Biochemist: Which surface does this nanobody cover on the PH domain of human Pleckstrin homology domain-containing family A member 1?

The target is: QNRICGFLDIEENENSGKFLRRYFILDTREDSFVWYMDNPQNLPSGSSRVGAIKLTYISKVSDATKLRPKAEFCFVMNAGMRKYFLQANDQQDLVEWVNVLNKAIK

The starting nanobody is: EVQLVESGGGLVQPGGSLRLSCAASGFTFSSYAMSWVRQAPGKGLEWIGRITSGGMIIYNPSLESLVTISRDNSKNTLYLQMNSLRAEDTATYYCARAGSGFSDGVDGLDYWGQGTTVTVSS

The predicted pose of the binder on its target:
């Protein structure tokens, strides 16, 4: 899989409990997981991405239900010393995102 | 009764853009993954991509630079945006509903529209 996309909610500041909706693009050819304020097609040309992580910096992706019980469909990415918590839109997408991200970081 | 009706096809010049729509009825659209599939004249089916009920999109790697899949659950409509079209993109484009499970490709698509024809020609 070269490109996998979709909206996820991300805890922007670690341990804040505040999740913000971003459009994520997983691109295995570019070794990247990047996110934007919206689908880039809806953004002005040249709009900056909100964040990016190289896949090689991600060591683990896992279900975070036990760590964030109040956050529905939550998973966590371990990137160096930081944990990024994200919410999928339903249970099936939680499973799929965790699976495709773990495939991509191997 | 499940119905899927594609529209927006037609003649377009090379390098052009086209947006296809698929109107869904007879089922809870927001609960189903949906796919776009195309068939060039005299060729087999080519899966374009899938969008899940939650909005996660998975593209056929060979087509990912040409297409963008989206959905509007409030309008029961699936979309395919195509840009920088080439003659080889001439095909009938089908909207299809995915059955249960997470399977890429044309296997597991249980209901299909009749298709809309896109012709890319000078």
């Amino acid at each position: 899989q070269n490109r996998i996309c979709g909206f996820l909610d991300i805890e922007e500041n670690e341990n804040s409990g505040k999740f913000l909706r971003r459009y994520f693009i997983l691109d295995t050819r570019e070794d990247s997981f990047v996110w934007y304020m919206d689908n880039p097609q809806n953004l002005p040309s040249g709009s900056s991405r909100v964040g990016a992580i190289k896949l090689t910096y991600i060591s683990k992706v896992s279900d975070a239900t036990k760590l964030r019980p109040k956050a529905e469909f939550c998973f966590v990415m371990n990137a160096g010393m930081r944990k990024y918590f994200l919410q999928a839109n339903d249970q099936q997408d939680l499973v799929e995102w965790v699976n495709v991200l773990n495939k991509a970081i191997k | 009764e499940v119905q899927l009706v594609e529209s927006g096809g037609g003649l377009v010049q090379p390098g052009g853009s086209l947006r296809l729509s698929c109107a869904a009825s007879g089922f809870t659209f927001s609960s189903y993954a949906m796919s776009w599939v195309r068939q060039a004249p005299g060729k087999g089916l080519e899966w374009i991509g899938r969008i899940t009920s939650g909005g996660m999109i998975i593209y056929n790697p060979s087509l990912e630079s040409l297409v963008t899949i989206s959905r509007d659950n409030s309008k029961n409509t699936l979309y395919l945006q195509m840009n920088s079209l080439r003659a080889e993109d001439t095909a009938t484009y089908y909207c299809a509903r995915a059955g249960s499970g997470f399977s890429d490709g044309v296997d597991g698509l249980d209901y299909w529209g009749q298709g809309t024809t896109v012709t890319v020609s000078s």

Structural biologist: It covers the target's N-terminal strand, C-terminal helix and nearby loops. Structures and binding outcomes here are all computed predictions, not measurements. Numbering is sequential along each chain, without an antibody scheme.

In the binder's CDR2, I57 pairs backbones with target C5, while M56 rests against target I4, E96, W97 and V100. Binder T52, S53 and G54 hydrogen-bond to target D93, D90 and N89, respectively. CDR3 and the framework add further contacts.

Biochemist: Would ordering G54L give me a better binder than I have now?

Structural biologist: No, a far worse one is predicted. The backbone of binder G54 hydrogen-bonds to N89 in a target loop, but with leucine the nanobody cannot be placed reliably. That close approach may leave no room for a bulky side chain. The starting design remains the baseline.

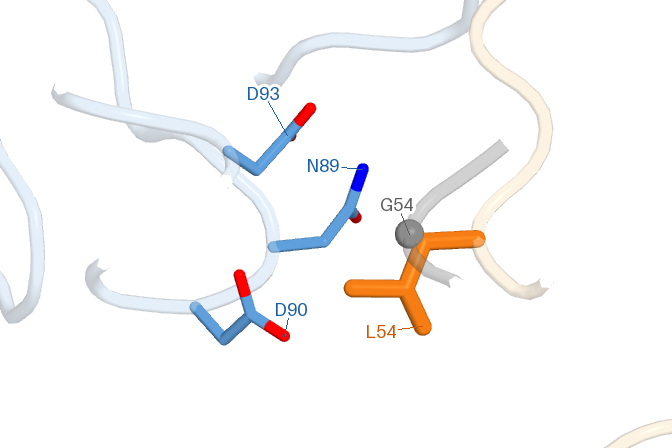
G54L is shown near target N89, D90 and D93, with the old side chain gray, the new one orange and target residues blue. Each close-up shows one of several predicted models, with close polar atoms joined by dashes; some don't hold up in repeat predictions, and the text doesn't count them.

Biochemist: How does binding shift, if at all, with I57Y+D104T?

Structural biologist: Predicted binding hardly shifts. Binder Y57 keeps the backbone bond to target C5 and also leans against it. In CDR3, T104 gives up aspartate's hydrogen bond to target Q1 and only grazes N2. Binder S53 and Y59 gain hydrogen bonds to target Q92 and R3, so gains and losses may cancel. The baseline stays.

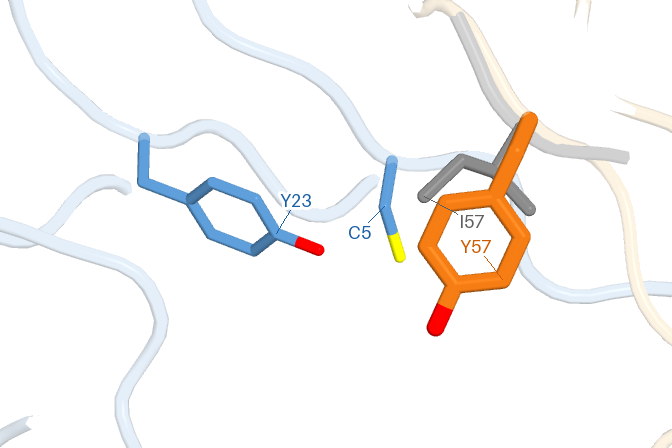
I57Y is shown with target C5 and Y23.

Biochemist: Does F102E impair binding?

Structural biologist: No, it improves modelled binding. The CDR3 phenylalanine lies against Q92 and E96 on the target helix. Glutamate instead puts a negative charge near E96, which would normally be unfavorable. Binder Y59 gains contact with target R3, but the contacts don't readily explain the improvement. F102E joins the baseline.

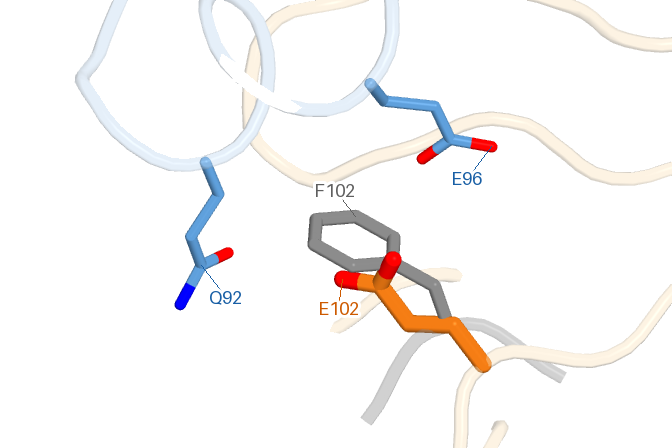
F102E is shown with target Q92 and E96.

Biochemist: Would G54H+I57Y give me a better binder than that?

Structural biologist: No, this candidate is predicted to be far worse. In the baseline, binder G54 and I57 make backbone bonds to target N89 and C5; with both replaced, no trustworthy arrangement emerges. Crowding at 54 would fit the leucine result, though the substitutions aren't separated here. Neither is kept.

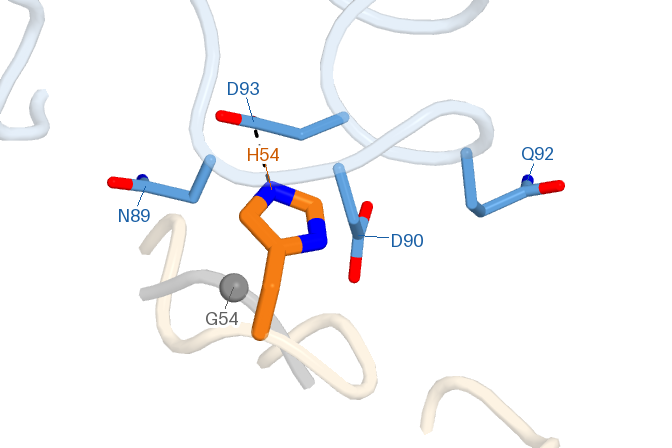
G54H is shown with target N89, D90, Q92 and D93.

Biochemist: Can you tell me whether binding shifts with D104N?

Structural biologist: It shifts downward in the prediction. Binder D104 hydrogen-bonds to target N2 in this baseline, whereas the neutral asparagine merely rests against it. Among other rearrangements, framework E64 loses its salt bridge to target R29 and its bond to the R3 backbone. Those losses may outweigh new bonds to target D93 and Q41. The baseline keeps D104.

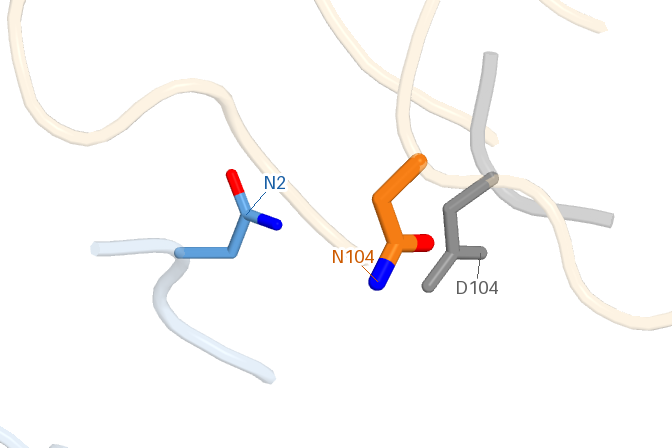
D104N is shown with target N2.

Biochemist: Does M56W impair binding?

Structural biologist: Yes, predicted binding is severely impaired. Binder M56 lies where the target's strand and helix meet, touching I4, E96, W97 and V100. With tryptophan, the complex has no dependable geometry. A flexible methionine can probably follow that largely hydrophobic surface where a broad, rigid ring cannot. M56 stays.

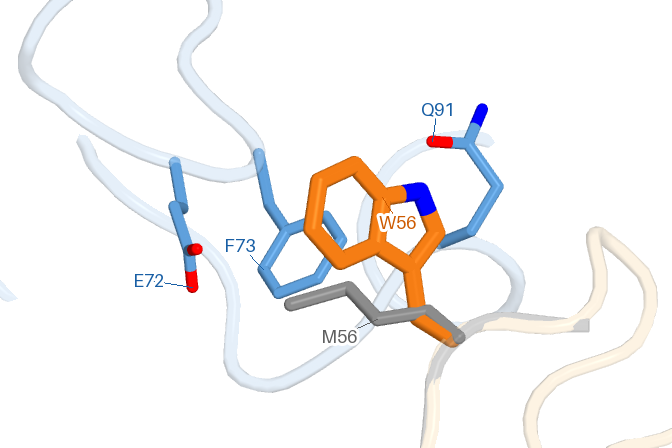
M56W is shown with target E72, F73 and Q91, with the old binder laid onto the new pose.

Biochemist: Would ordering I58T get me a better binder?

Structural biologist: No, a roughly equivalent one is expected. Binder I58 contacts target N2 and I4, while the smaller, more polar threonine contacts Q1. Binder Y59 and E64 also lose hydrogen bonds to the target's R3 backbone. The target's N-terminus seems to tolerate some rearrangement, and the baseline is unchanged.

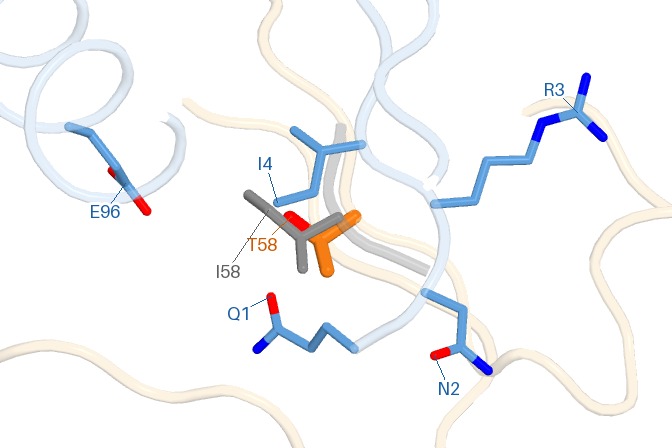
I58T is shown with target Q1, N2, R3, I4 and E96.

Biochemist: Which way does binding move, if at all, with T52G?

Structural biologist: Computed binding moves upward. Binder T52 hydrogen-bonds to D93 on the target helix; glycine loses that bond and just brushes E96. Some contacts with target R3 and Q41 disappear too, so the contacts don't account for the gain. Glycine might let CDR2 settle with less strain. The baseline now carries T52G+F102E.

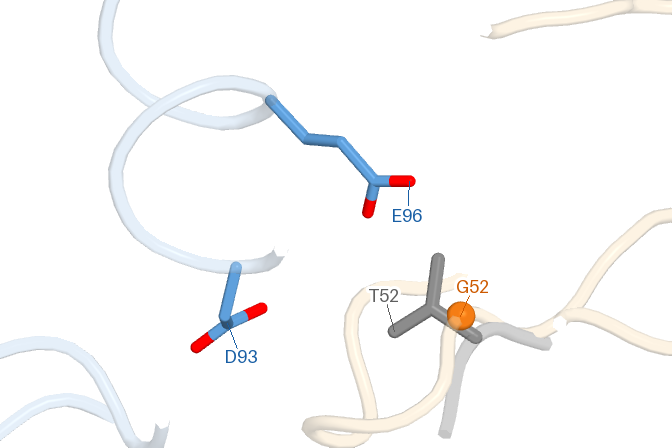
T52G is shown with target D93 and E96.

Biochemist: Does M56L weaken binding?

Structural biologist: Yes, it is predicted to. Binder L56 retains methionine's contacts with target I4, E96 and W97 but misses V100, and binder S53 loses its hydrogen bond to target Q92. Taken with tryptophan, this suggests the site needs a long, unbranched side chain as well as a hydrophobic one. The baseline keeps methionine.

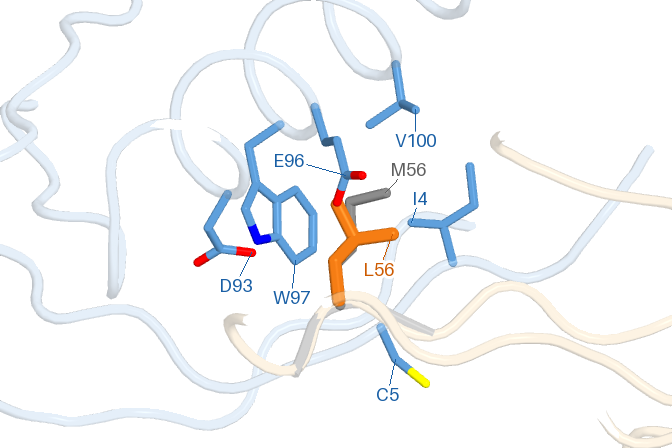
M56L is shown with target residues including I4, E96, W97 and V100.

Biochemist: Would G101S+D104T be a better binder to order?

Structural biologist: Yes, a better one is predicted. Binder G101 has no consistent target contact, and serine only skims target E96. T104 drops aspartate's hydrogen bond to target N2 without finding another partner. The benefit may be indirect: binder E102 gains a hydrogen bond to target N99, and the G54 backbone gains one to target D90. Neither substitution can take sole credit, and both enter the baseline.

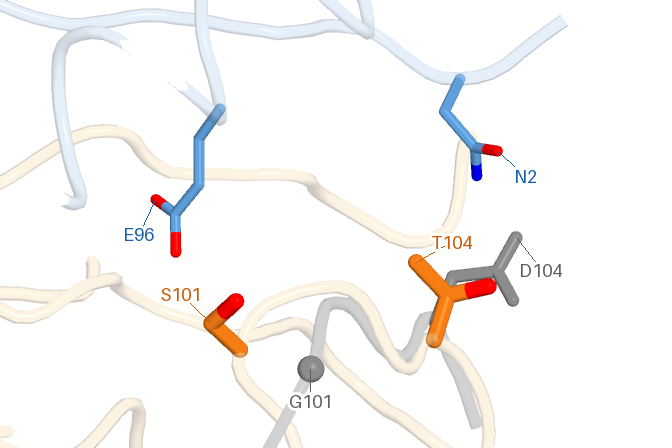
G101S+D104T is shown with target N2 and E96.

Biochemist: How does binding respond, if at all, to G54Y+E102L?

Structural biologist: Modelled binding falls sharply. The baseline has binder G54 bonded to target N89 and D90, and binder E102 to target N99; this candidate finds no convincing placement. Leucine's side chain cannot hydrogen-bond, and tyrosine again puts bulk at 54, but their effects can't be told apart. The baseline stands.

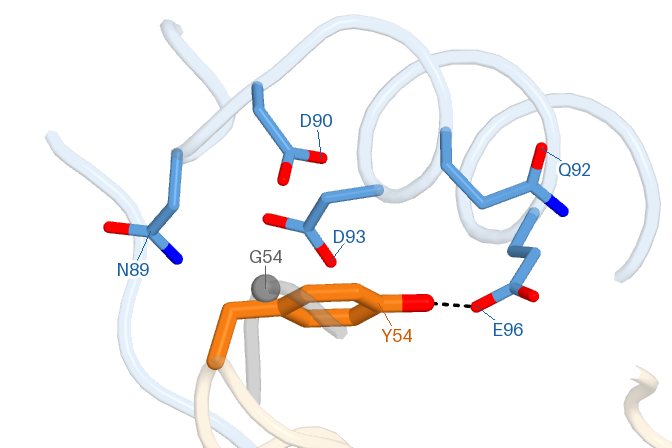
G54Y is shown with target N89, D90, Q92, D93 and E96.

Biochemist: Does E102Y impair binding?

Structural biologist: Yes, the prediction is weaker binding. Binder Y102 trades glutamate's hydrogen bond to target N99 for one to K103, and spreads across target E96, N99, V100 and K103. Broader contact doesn't guarantee improvement. Since glutamate also outperforms phenylalanine, this stretch of helix may prefer a flexible, polar partner to an aromatic one. E102 stays.

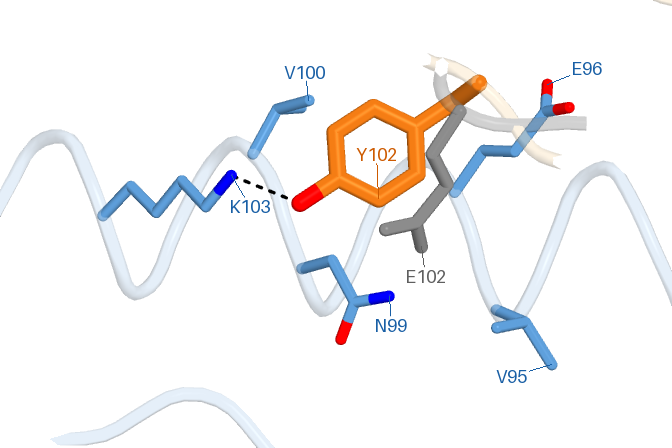
E102Y is shown with target V95, E96, N99, V100 and K103.

Biochemist: Would ordering R50Y+I58F improve on the baseline?

Structural biologist: No, a much worse binder is expected. In CDR2, R50 forms a salt bridge with target E96, which tyrosine replaces with a hydrogen bond. Binder F58 keeps target I4 but exchanges N2 for V100. Binder Y59 switches its backbone pairing from target R3 to Q1, and binder G54 loses target D90. Lost charge pairing and disturbed strand pairing could both contribute. Neither substitution is kept.

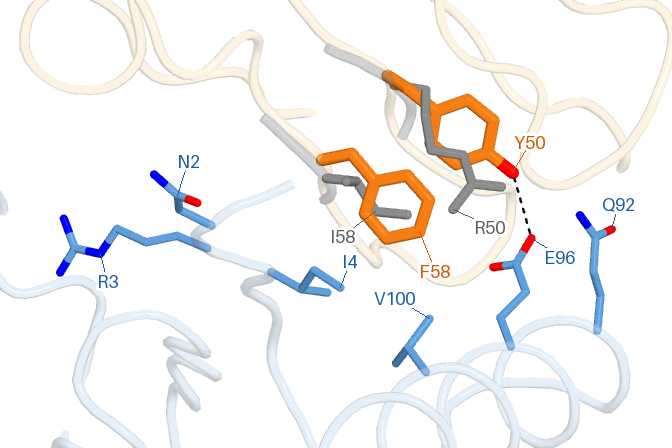
R50Y+I58F is shown with target N2, R3, I4, Q92, E96 and V100.

Biochemist: Does binding shift with I57Y alone?

Structural biologist: It shifts steeply downward in the prediction. Binder Y57 keeps the backbone bond to target C5 and adds a hydrogen bond to target Y23. However, binder G54 and E102 lose their bonds to target D90 and N99, and binder Y59 loses backbone pairing with target R3, despite other new contacts there. Since I57Y+D104T is about neutral in the starting design, the cost seems to depend on context, perhaps by upsetting bonds gained since. I57 stays.

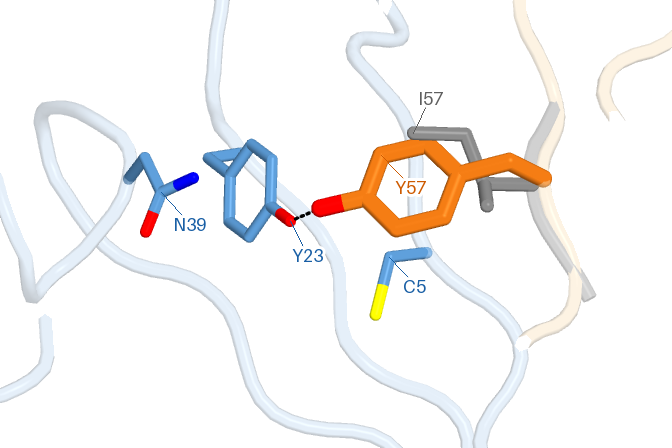
I57Y is shown with target C5, Y23 and N39.

Biochemist: Which design is best overall?

Structural biologist: The one carrying T52G+G101S+F102E+D104T. It has a confidently modelled interface and is predicted to bind far better than the start.

Its sequence is: EVQLVESGGGLVQPGGSLRLSCAASGFTFSSYAMSWVRQAPGKGLEWIGRIGSGGMIIYNPSLESLVTISRDNSKNTLYLQMNSLRAEDTATYYCARAGSSESTGVDGLDYWGQGTTVTVSS

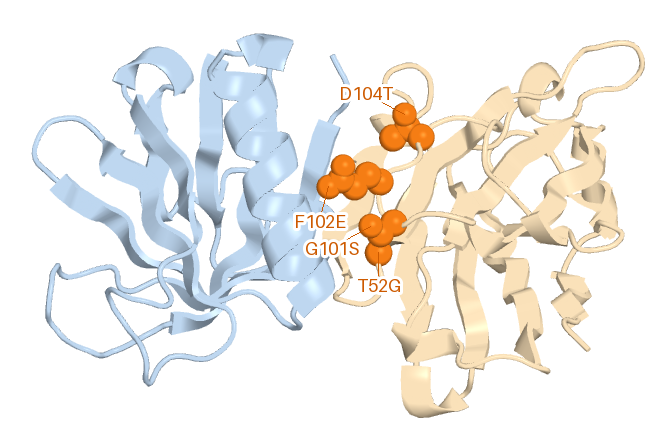
The final complex shows the target in pale blue and the binder in pale orange, with side chains that differ from the start as orange spheres.

Biochemist: So what does this target want from a binder?

Structural biologist: The predictions favor an interface carried by CDR2. Binder S53 and G54 hydrogen-bond around target N89, D90 and Q92, a slender M56 reaches from target I4 to V100, and a positive R50 meets target E96. Binder I57 and Y59 pair backbones with the target strand, while position 58 accepts isoleucine or threonine. They also favor glycine at binder 52, glutamate at 102 facing target N99, and S101 with T104 as a pair.

They disfavor bulk at binder 54, leucine or tryptophan at 56, aromatics at 102, asparagine at 104, the combination R50Y+I58F and, in the final setting, tyrosine at 57.